# Reading mutations at an antibody interface with a RelE/ParE family toxin

The target is a bacterial RelE/ParE family toxin from a type II toxin-antitoxin system: MKYKILRTDKAEEQLREIIFYIADDSGDIDIALGYLDKIETAINRLQEFPESGSVPRYSILKKQGYRVVIVERHLVFYKINEADKLVIIYAIVDGRREYRNLI

The starting binder is an antibody Fv, numbered sequentially along each chain: VH: QVQLQQSGPELVRPGVSVKISCKGSGHISKRELTHWVRQSHVKSLEWIGVIEAHYRYMNYNQRFKGKATMTVDKSSSTAYLELARLTSEDSAIYYCSRRRRHDGVPFAYWGQGTTLTVSS VL: DIMLTQSPLSLPVSLGDQASISCRSSQGLLNSDGNNNLEWYLQKPGQSPKLLIYKASNLYSGVPDRFSGSGSGTDFILKISRVEAEDLGVYYCFQSLGLQPTFGGGTKLEIK

A model of the two together, with the target as the first chain:
């Protein structure tokens, strides 16, 4: 039983921005790629465990059907489409920022 | 085994551009970095830059900005290095290397090198 | 740029000797993951460089255990316990900390 993972163009762009930021901040592309692996591992786990994410902190996001996976300081927002056995990644954002307008 | 095949030697006049290719025998992994390095008698080994094909991360040695342009074609598993406005100082052997970095254990393999001679 | 200074520039040896090659960095190479981002390469005549040591002290797969790397901070050493003919060539250190990786100038290991 496996769900297919889809990622929106917005989520892909946000992930690329995170990689570039970490490479700049750390001065080491390998730290950034290592962090990418942590995020992708957490996302790929949703193929078998699509309901393993947490409830979002903000009730508006909960009402919209979002779930969240936390990877260190980043939040991965997703929804489950049970009919099509899909997990759709909508946003990957820094949890310390005001992120509601980034989703 | 993964092998990198580079394009053949180039003999060119000053002022032109050249494009060197580096073809792998399999798919480019999401975590593999392609590095370009040159080796001359004067400066020995110099790092030119790195490109990551999936997210299109690129980082150039400052001394090669404006000189070198890296691209990659994922469908053919081929990386390219274009060198512009060539001078005799650009005469060197140019290597590509693919390295895996995400788990902390490097996987390093090198192309055979491409000799570039810029006539004086 | 982080400068890597290798010494000696040339190291004449007899087969069976011990050899030590130094690489000094202009600044520390310790990464935030706790590893020193320093590698050692051997380039034999007419060949591409080949990786020997990564993260200052880790032996790359297939490299003989007569090779060892040590050091931290700014000072790093490659040792060969018993030099064999296949070990002759030019040794380079390489740092990959930060956005501008650099090579050392090389140390030629050659027969006396």
């Amino acid at each position: 039983m496996k769900y297919k993972i889809l990622r929106t163009d917005k989520a892909e762009e946000q992930l690329r921005e995170i990689i570039f930021y970490i490479a700049d901040d750390s001065g080491d592309i390998d730290i950034a790629l290592g962090y990418l692996d942590k995020i992708e591992t957490a996302i790929n786990r949703l193929q078998e465990f699509p309901e393993s994410g947490s409830v979002p902190r903000y009730s508006i996001l909960k009402k919209q059907g979002y779930r969240v996976v936390i990877v260190e300081r980043h939040l991965v927002f997703y929804k489950i489409n049970e009919a099509d056995k899909l997990v759709i990644i909508y946003a990957i954002v820094d949890g310390r920022r005001e992120y509601r307008n980034l989703i | 085994q993964v092998q990198l095949q580079q394009s053949g030697p180039e003999l060119v006049r000053p002022g032109v551009s050249v494009k060197i290719s580096c073809k792998g025998s399999g798919h480019i992994s999401k975590r593999e970095l392609t590095h370009w390095v040159r080796q001359s008698h004067v400066k020995s080994l110099e790092w030119i830059g790195v490109i990551e094909a999936h997210y299109r991360y690129m980082n150039y040695n400052q001394r090669f900005k404006g000189k070198a342009t890296m691209t990659v074609d994922k469908s053919s598993s081929t990386a390219y290095l274009e060198l512009a406005r060539l001078t005799s100082e650009d005469s060197a052997i140019y290597y590509c290397s693919r390295r895996r970095r995400h788990d902390g254990v490097p996987f390093a393999y090198w192309g055979q090198g491409t000799t570039l001679t810029v006539s004086s | 740029d982080i400068m890597l200074t290798q010494s000696p520039l040339s190291l004449p040896v007899s087969l069976g000797d011990q050899a030590s090659i130094s690489c000094r960095s202009s600044q520390g190479l310790l990464n935030s993951d706790g590893n020193n981002n320093l590698e050692w390469y051997l380039q034999k005549p007419g060949q591409s460089p080949k990786l020997l040591i990564y993260k200052a002290s880790n032996l790359y797969s297939g490299v003989p255990d007569r090779f060892s790397g040590s050091g931290s901070g700014t000072d790093f050493i490659l040792k060969i316990s018993r030099v064999e003919a296949e070990d002759l060539g030019v040794y380079y250190c390489f740092q990959s900390l930060g956005l501008q990786p650099t090579f050392g100038g090389g140390t030629k290991l050659e027969i006396k």

The site spans two helical stretches of the target, joined by a loop at G27 and D28. It mixes hydrophobic residues, such as I19, F20, I29, L33 and L36, with the acids D28, D30, D37 and E40. At the start, the heavy chain lies against the helices and the light chain meets the loop.

All structures and outcomes here come from computation, and none has been measured in an assay. Each candidate is made from the working design, the best so far, and compared with it.

## The target's loop and the helix that follows

Light-chain N37L, in CDR-L1, is predicted to stabilize the complex greatly and enters the working design. The asparagine hydrogen-bonds to target D28, whereas the leucine rests against it. Light-chain S32 gains packing and a backbone hydrogen bond with target S26, heavy-chain Y57 trades target A23 for I19, and heavy-chain K30 no longer sits near the like charge of target R7. The benefit may come from this broader resettling as much as from the leucine's own contact.

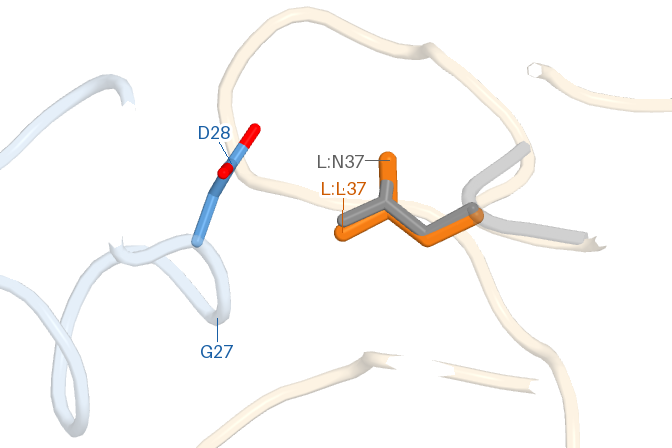
Light-chain N37L beside target G27 and D28, with the old binder laid onto the new pose, the old side chain gray, the new one orange and target residues blue. These views use one predicted model apiece and draw its polar contacts as dashes; the description keeps to bonds found in a majority of the models.

Light-chain L37F + L97A is expected to hurt badly, so both leucines stay. Phenylalanine only grazes target D28, and alanine in CDR-L3 hardly reaches target G27, where the leucines had each made steady contact. Light-chain S32 also loses its hold on target S26. A poorer fit around the loop is a plausible cause, though neither mutation can be blamed alone.

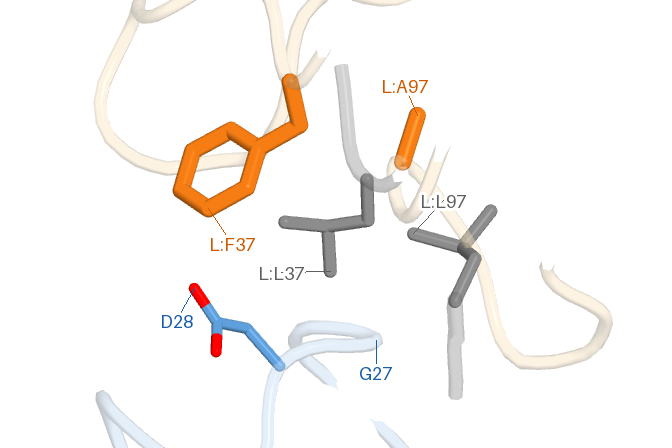
Light-chain L37F + L97A with target G27 and D28.

Heavy-chain L33G, in CDR-H1, is predicted to be severely damaging and is dropped. The leucine lies against the target's own L33. With glycine, the complex cannot be modelled with confidence, so there are no new contacts to interpret. Removing a hydrophobic side chain while freeing the backbone may undermine this part of the binding surface.

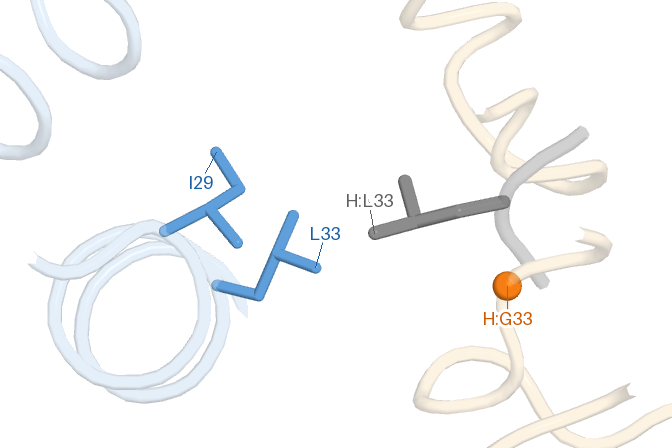
Heavy-chain L33G with target I29 and L33.

The candidate carrying light-chain N31H, in CDR-L1, is predicted to destabilize the complex strongly and is set aside. Histidine keeps the hydrogen bond to target D28 but loses the asparagine's packing there. Its light-chain neighbours S32 and D33 also let go of target S26 and I31, respectively. The larger ring probably disturbs how CDR-L1 sits, even with the hydrogen bond intact.

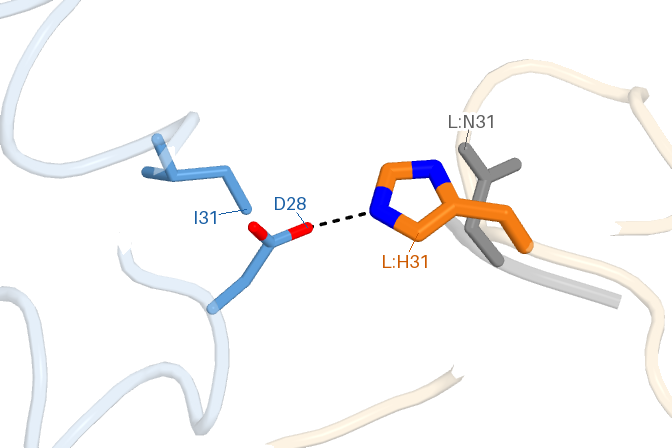
Light-chain N31H near target D28 and I31, with the old binder laid onto the new pose.

## CDR-H2 and the face of the helices

Heavy-chain Y57W, in CDR-H2, is predicted to be advantageous and is carried forward. Tryptophan retains the tyrosine's contacts with target I19, F20 and I29. It also lies against target R16 and hydrogen-bonds to that residue's backbone. The broader ring and its NH donor seem to suit this largely hydrophobic patch.

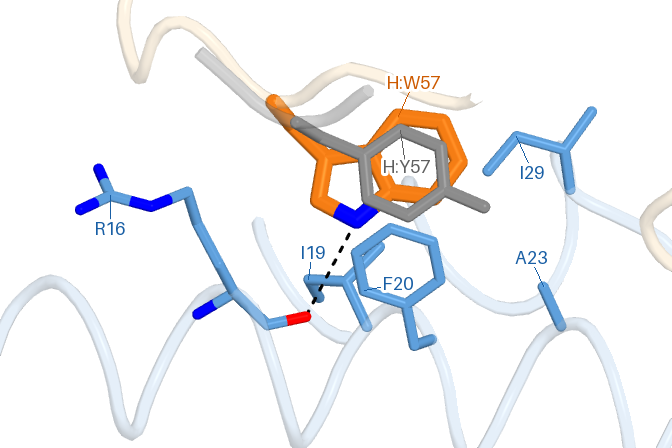
Heavy-chain Y57W among target R16, I19, F20, A23 and I29.

Heavy-chain E52I + W57F is expected to help, and the pair joins the working design. The glutamate has no steady partner on the target, while isoleucine reaches target L33. Phenylalanine covers the same residues as tryptophan but gives up the hydrogen bond. Nearby, heavy-chain Y55 gains target I19 and L33 and leaves L15. Replacing a charge with a hydrophobic group beside target L33 is an appealing explanation, but this candidate does not separate the two mutations.

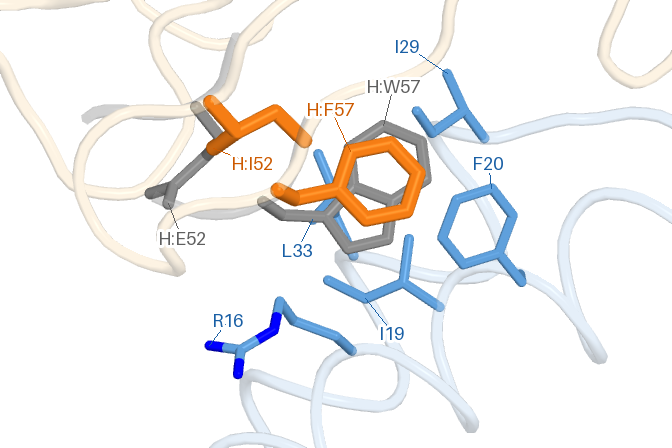
Heavy-chain E52I + W57F with target R16, I19, F20, I29 and L33.

With heavy-chain Y55R, the prediction is a large destabilization, and tyrosine is retained. The tyrosine spreads across target I19, L33, L36 and E40, with a hydrogen bond to E40 and a backbone hydrogen bond to R16. Arginine touches only E40, forming a salt bridge, and heavy-chain H54 loses its own hydrogen bond to that acid. The charge pair apparently cannot repay the loss of broad aromatic packing.

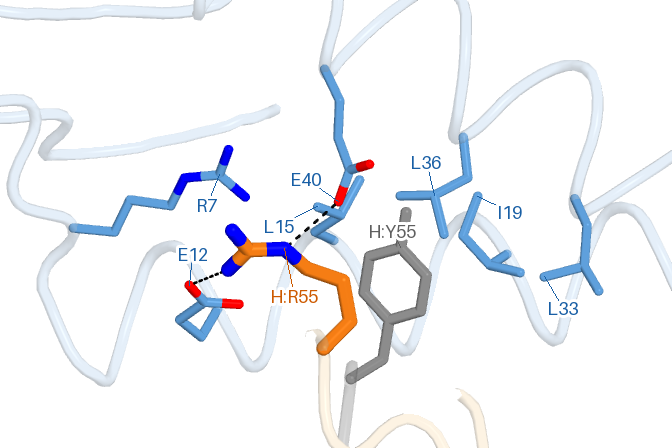
Heavy-chain Y55R with target residues including I19, L33, L36 and E40.

Heavy-chain A53P + light-chain L97F is predicted to be tolerated, with no real gain, so the working design is unchanged. Neither alanine nor proline at heavy-chain 53 makes steady contact with the target. Phenylalanine meets target G27 as the leucine does, and an added contact between light-chain N31 and target I31 brings no evident benefit.

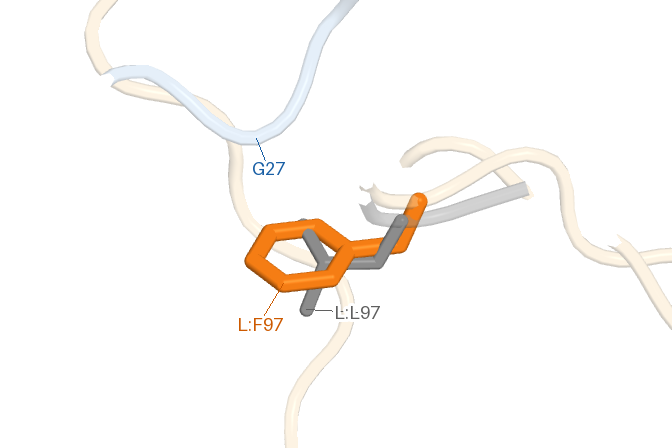
Light-chain L97F beside target G27.

Heavy-chain I52W is expected to hurt considerably and is not kept. Tryptophan preserves the isoleucine's contact with target L33 and extends to L36. However, heavy-chain Y55 loses target I19 and L33, and heavy-chain H54 loses its hydrogen bond to target E40. The bulky ring appears to win its extra contact by crowding its neighbours.

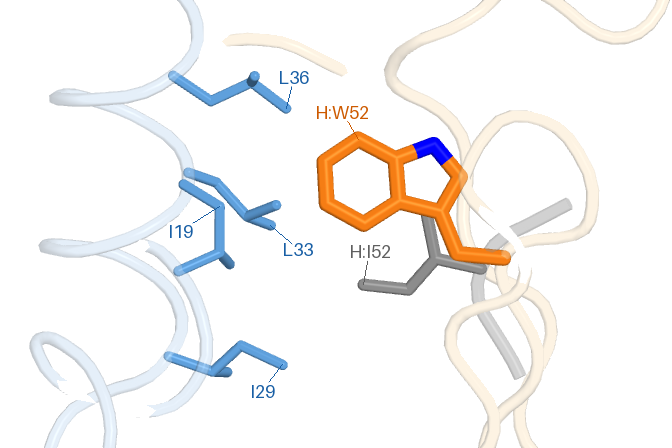
Heavy-chain I52W among target I19, I29, L33 and L36.

## Around target F20, I29 and I31

Heavy-chain F57V + light-chain D33T is predicted to be highly damaging, and neither mutation is adopted. Valine still touches target R16, I19 and F20 but lacks the phenylalanine's contact with I29. In CDR-L1, threonine only brushes target I31, against which the aspartate had rested. Either change could account for the result, or both could contribute.

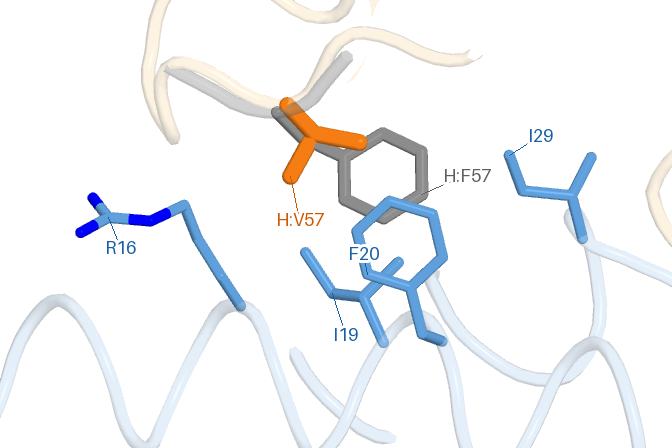
Heavy-chain F57V with target R16, I19, F20 and I29.

Light-chain D33E is expected to make little difference, and aspartate remains. The longer glutamate keeps both the negative charge and the contact with target I31. Heavy-chain F57 loses touch with target I29 in this model, a sign that this contact can lapse without a clear penalty.

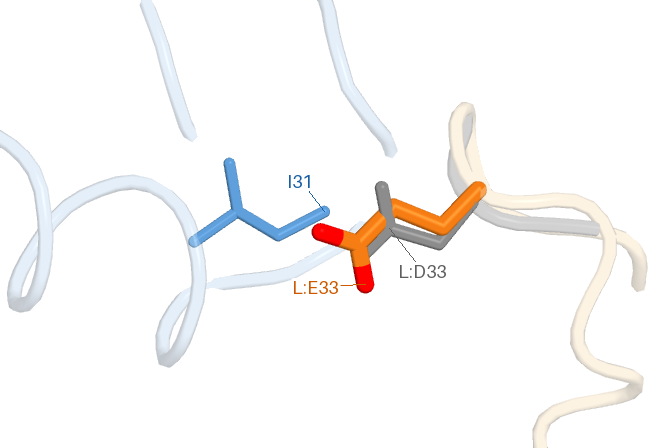
Light-chain D33E beside target I31.

The combination heavy-chain T34F + light-chain L97F is predicted to be roughly neutral and is not carried forward. Heavy-chain position 34, in CDR-H1, has no lasting target contact with either side chain, and light-chain F97 again takes the leucine's place against target G27. Heavy-chain Y55 picks up target L15 and light-chain N31 picks up target I31, showing that added contacts need not improve a design.

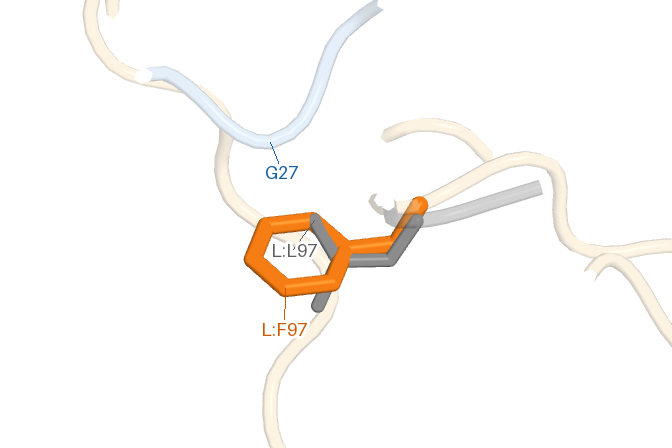
Light-chain L97F with target G27.

Heavy-chain F57Q is predicted to destabilize the complex sharply and is discarded. Glutamine keeps the contacts with target R16, I19 and F20 but misses I29, while heavy-chain Y55 loses its backbone hydrogen bond to target R16. A flexible, polar amide is probably a poor substitute for a flat ring on this surface.

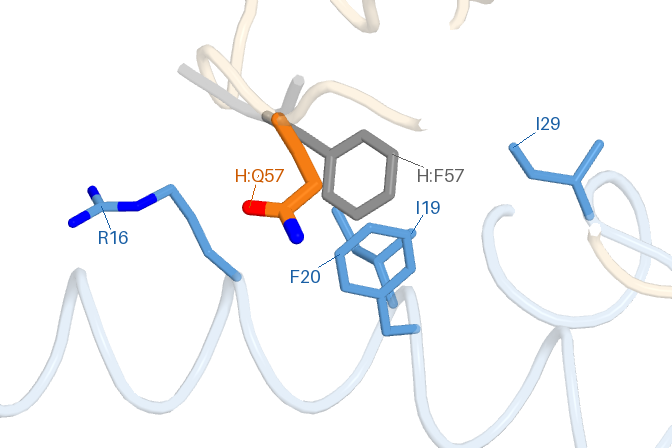
Heavy-chain F57Q among target R16, I19, F20 and I29.

Heavy-chain F57Y is predicted to be tolerated without improving anything, so phenylalanine stays. Both rings contact target R16, I19, F20 and I29, and the hydroxyl adds no new interaction. Because tyrosine is the starting residue, this result suggests that heavy-chain E52I supplies much of the net predicted gain in CDR-H2.

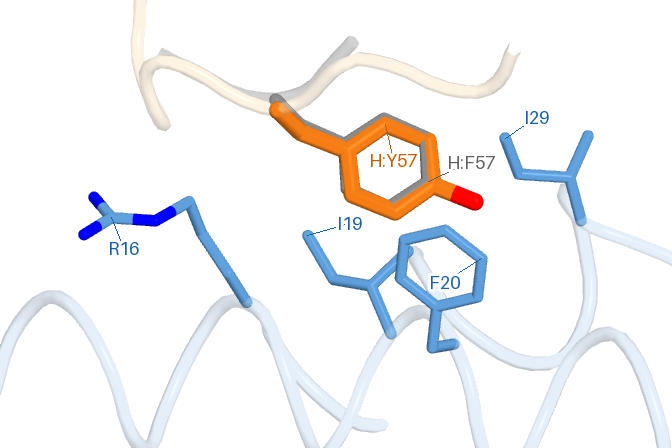
Heavy-chain F57Y with target R16, I19, F20 and I29.

Heavy-chain F57L is expected to hurt, though less than glutamine, and is also left behind. Leucine holds target I19 and F20 but loses R16 and I29. Heavy-chain Y55 comes away from target I19 and L33, and heavy-chain H54 no longer bonds to target E40. Hydrophobicity alone seems insufficient without the shape of a ring. The contacts do not explain why leucine fares better than glutamine.

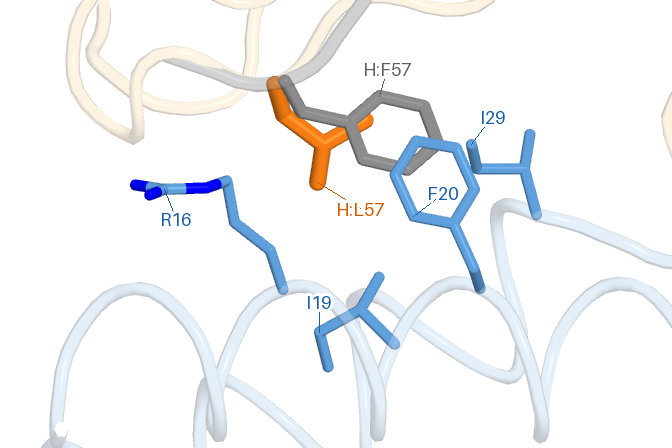
Heavy-chain F57L near target R16, I19, F20 and I29.

## CDR-L1 and target D28

Light-chain N31E is predicted to be very damaging, and asparagine is kept. Glutamate lies against target G27 and D28, but the hydrogen bond to D28 gives way to a close approach of negative charges. Repulsion is a likely contributor. Contacts also lapse farther away, including heavy-chain H54 with target E40 and heavy-chain F57 with target I29.

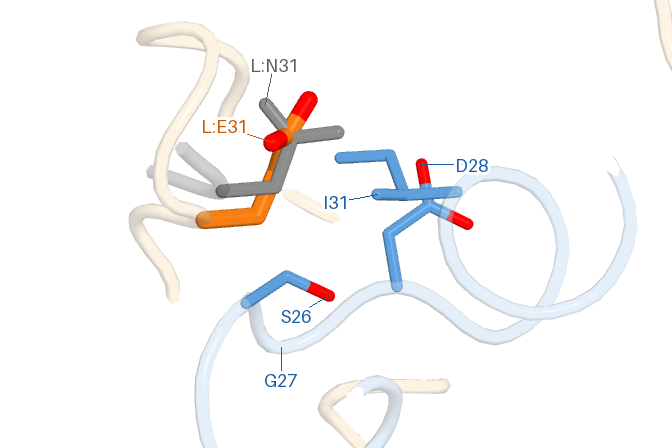
Light-chain N31E with target S26, G27, D28 and I31.

Light-chain L37R is predicted to destabilize the complex greatly, leaving the working design as it is. In place of the leucine's packing against target D28, arginine forms salt bridges with D28 and D30. Across the interface, though, heavy-chain H54 loses its bond to target E40, and heavy-chain Y55 loses its backbone bond to target R16 and its contact with target L33. Accommodating the long, charged side chain may shift the antibody away from a better overall fit.

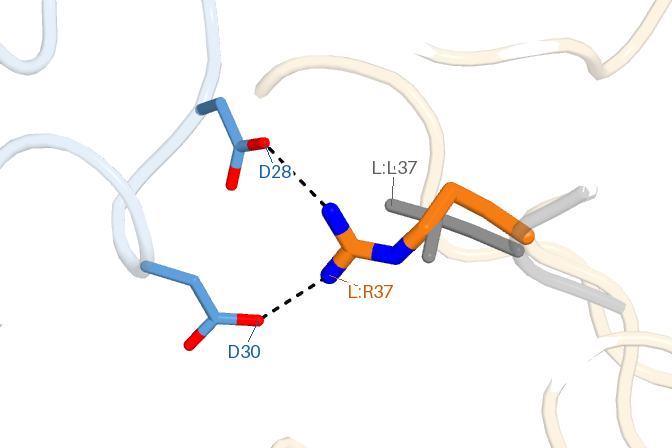
Light-chain L37R near target D28 and D30, with the old binder laid onto the new pose.

## The interface as a whole

The best design carries light-chain N37L + heavy-chain E52I + heavy-chain Y57F. It is predicted to form a far more stable complex than the starting antibody, and its interface is modelled with confidence.

Its sequence is: VH: QVQLQQSGPELVRPGVSVKISCKGSGHISKRELTHWVRQSHVKSLEWIGVIIAHYRFMNYNQRFKGKATMTVDKSSSTAYLELARLTSEDSAIYYCSRRRRHDGVPFAYWGQGTTLTVSS VL: DIMLTQSPLSLPVSLGDQASISCRSSQGLLNSDGNNLLEWYLQKPGQSPKLLIYKASNLYSGVPDRFSGSGSGTDFILKISRVEAEDLGVYYCFQSLGLQPTFGGGTKLEIK

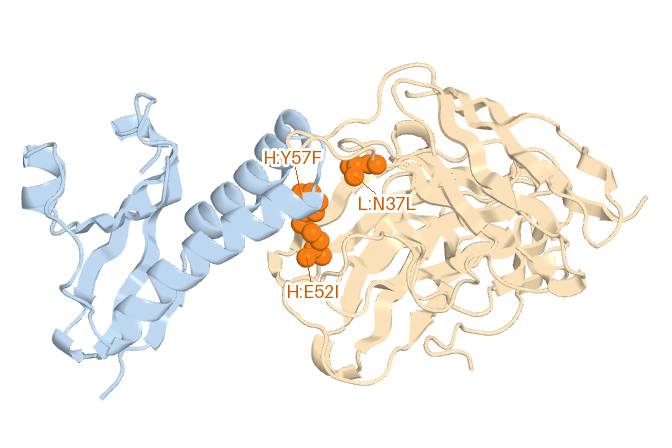
The whole final complex, with the target pale blue, the binder pale orange and the side chains that differ from the start as orange spheres.

On the target's helices, the predictions favor a hydrophobic CDR-H2. Heavy-chain 57 does best with an aromatic ring over target R16, I19, F20 and I29. Heavy-chain 55 suits tyrosine, which combines broad packing with a hydrogen bond to target E40, and heavy-chain 52 suits a medium-sized hydrophobe such as isoleucine against target L33. In CDR-H1, heavy-chain L33 is worth preserving. Around this core, heavy-chain K30, R31 and R99 form modelled salt bridges with target E40, D37 and D30, respectively, although no candidate tests them.

At the target's loop, the predictions favor a close fit: leucine at light-chain 37 and asparagine at light-chain 31 against target D28, with backbone hydrogen bonds from light-chain S32 and G98 to target S26 and G27. There is some freedom at light-chain 33, which accepts either acid, and light-chain 97, which accepts leucine or phenylalanine.

The predictions disfavor glycine at heavy-chain 33, tryptophan at heavy-chain 52, loss of the ring at heavy-chain 57, and histidine or glutamate at light-chain 31. They also disfavor arginine at heavy-chain 55 or light-chain 37, where salt bridges to this acidic site come at the expense of packing.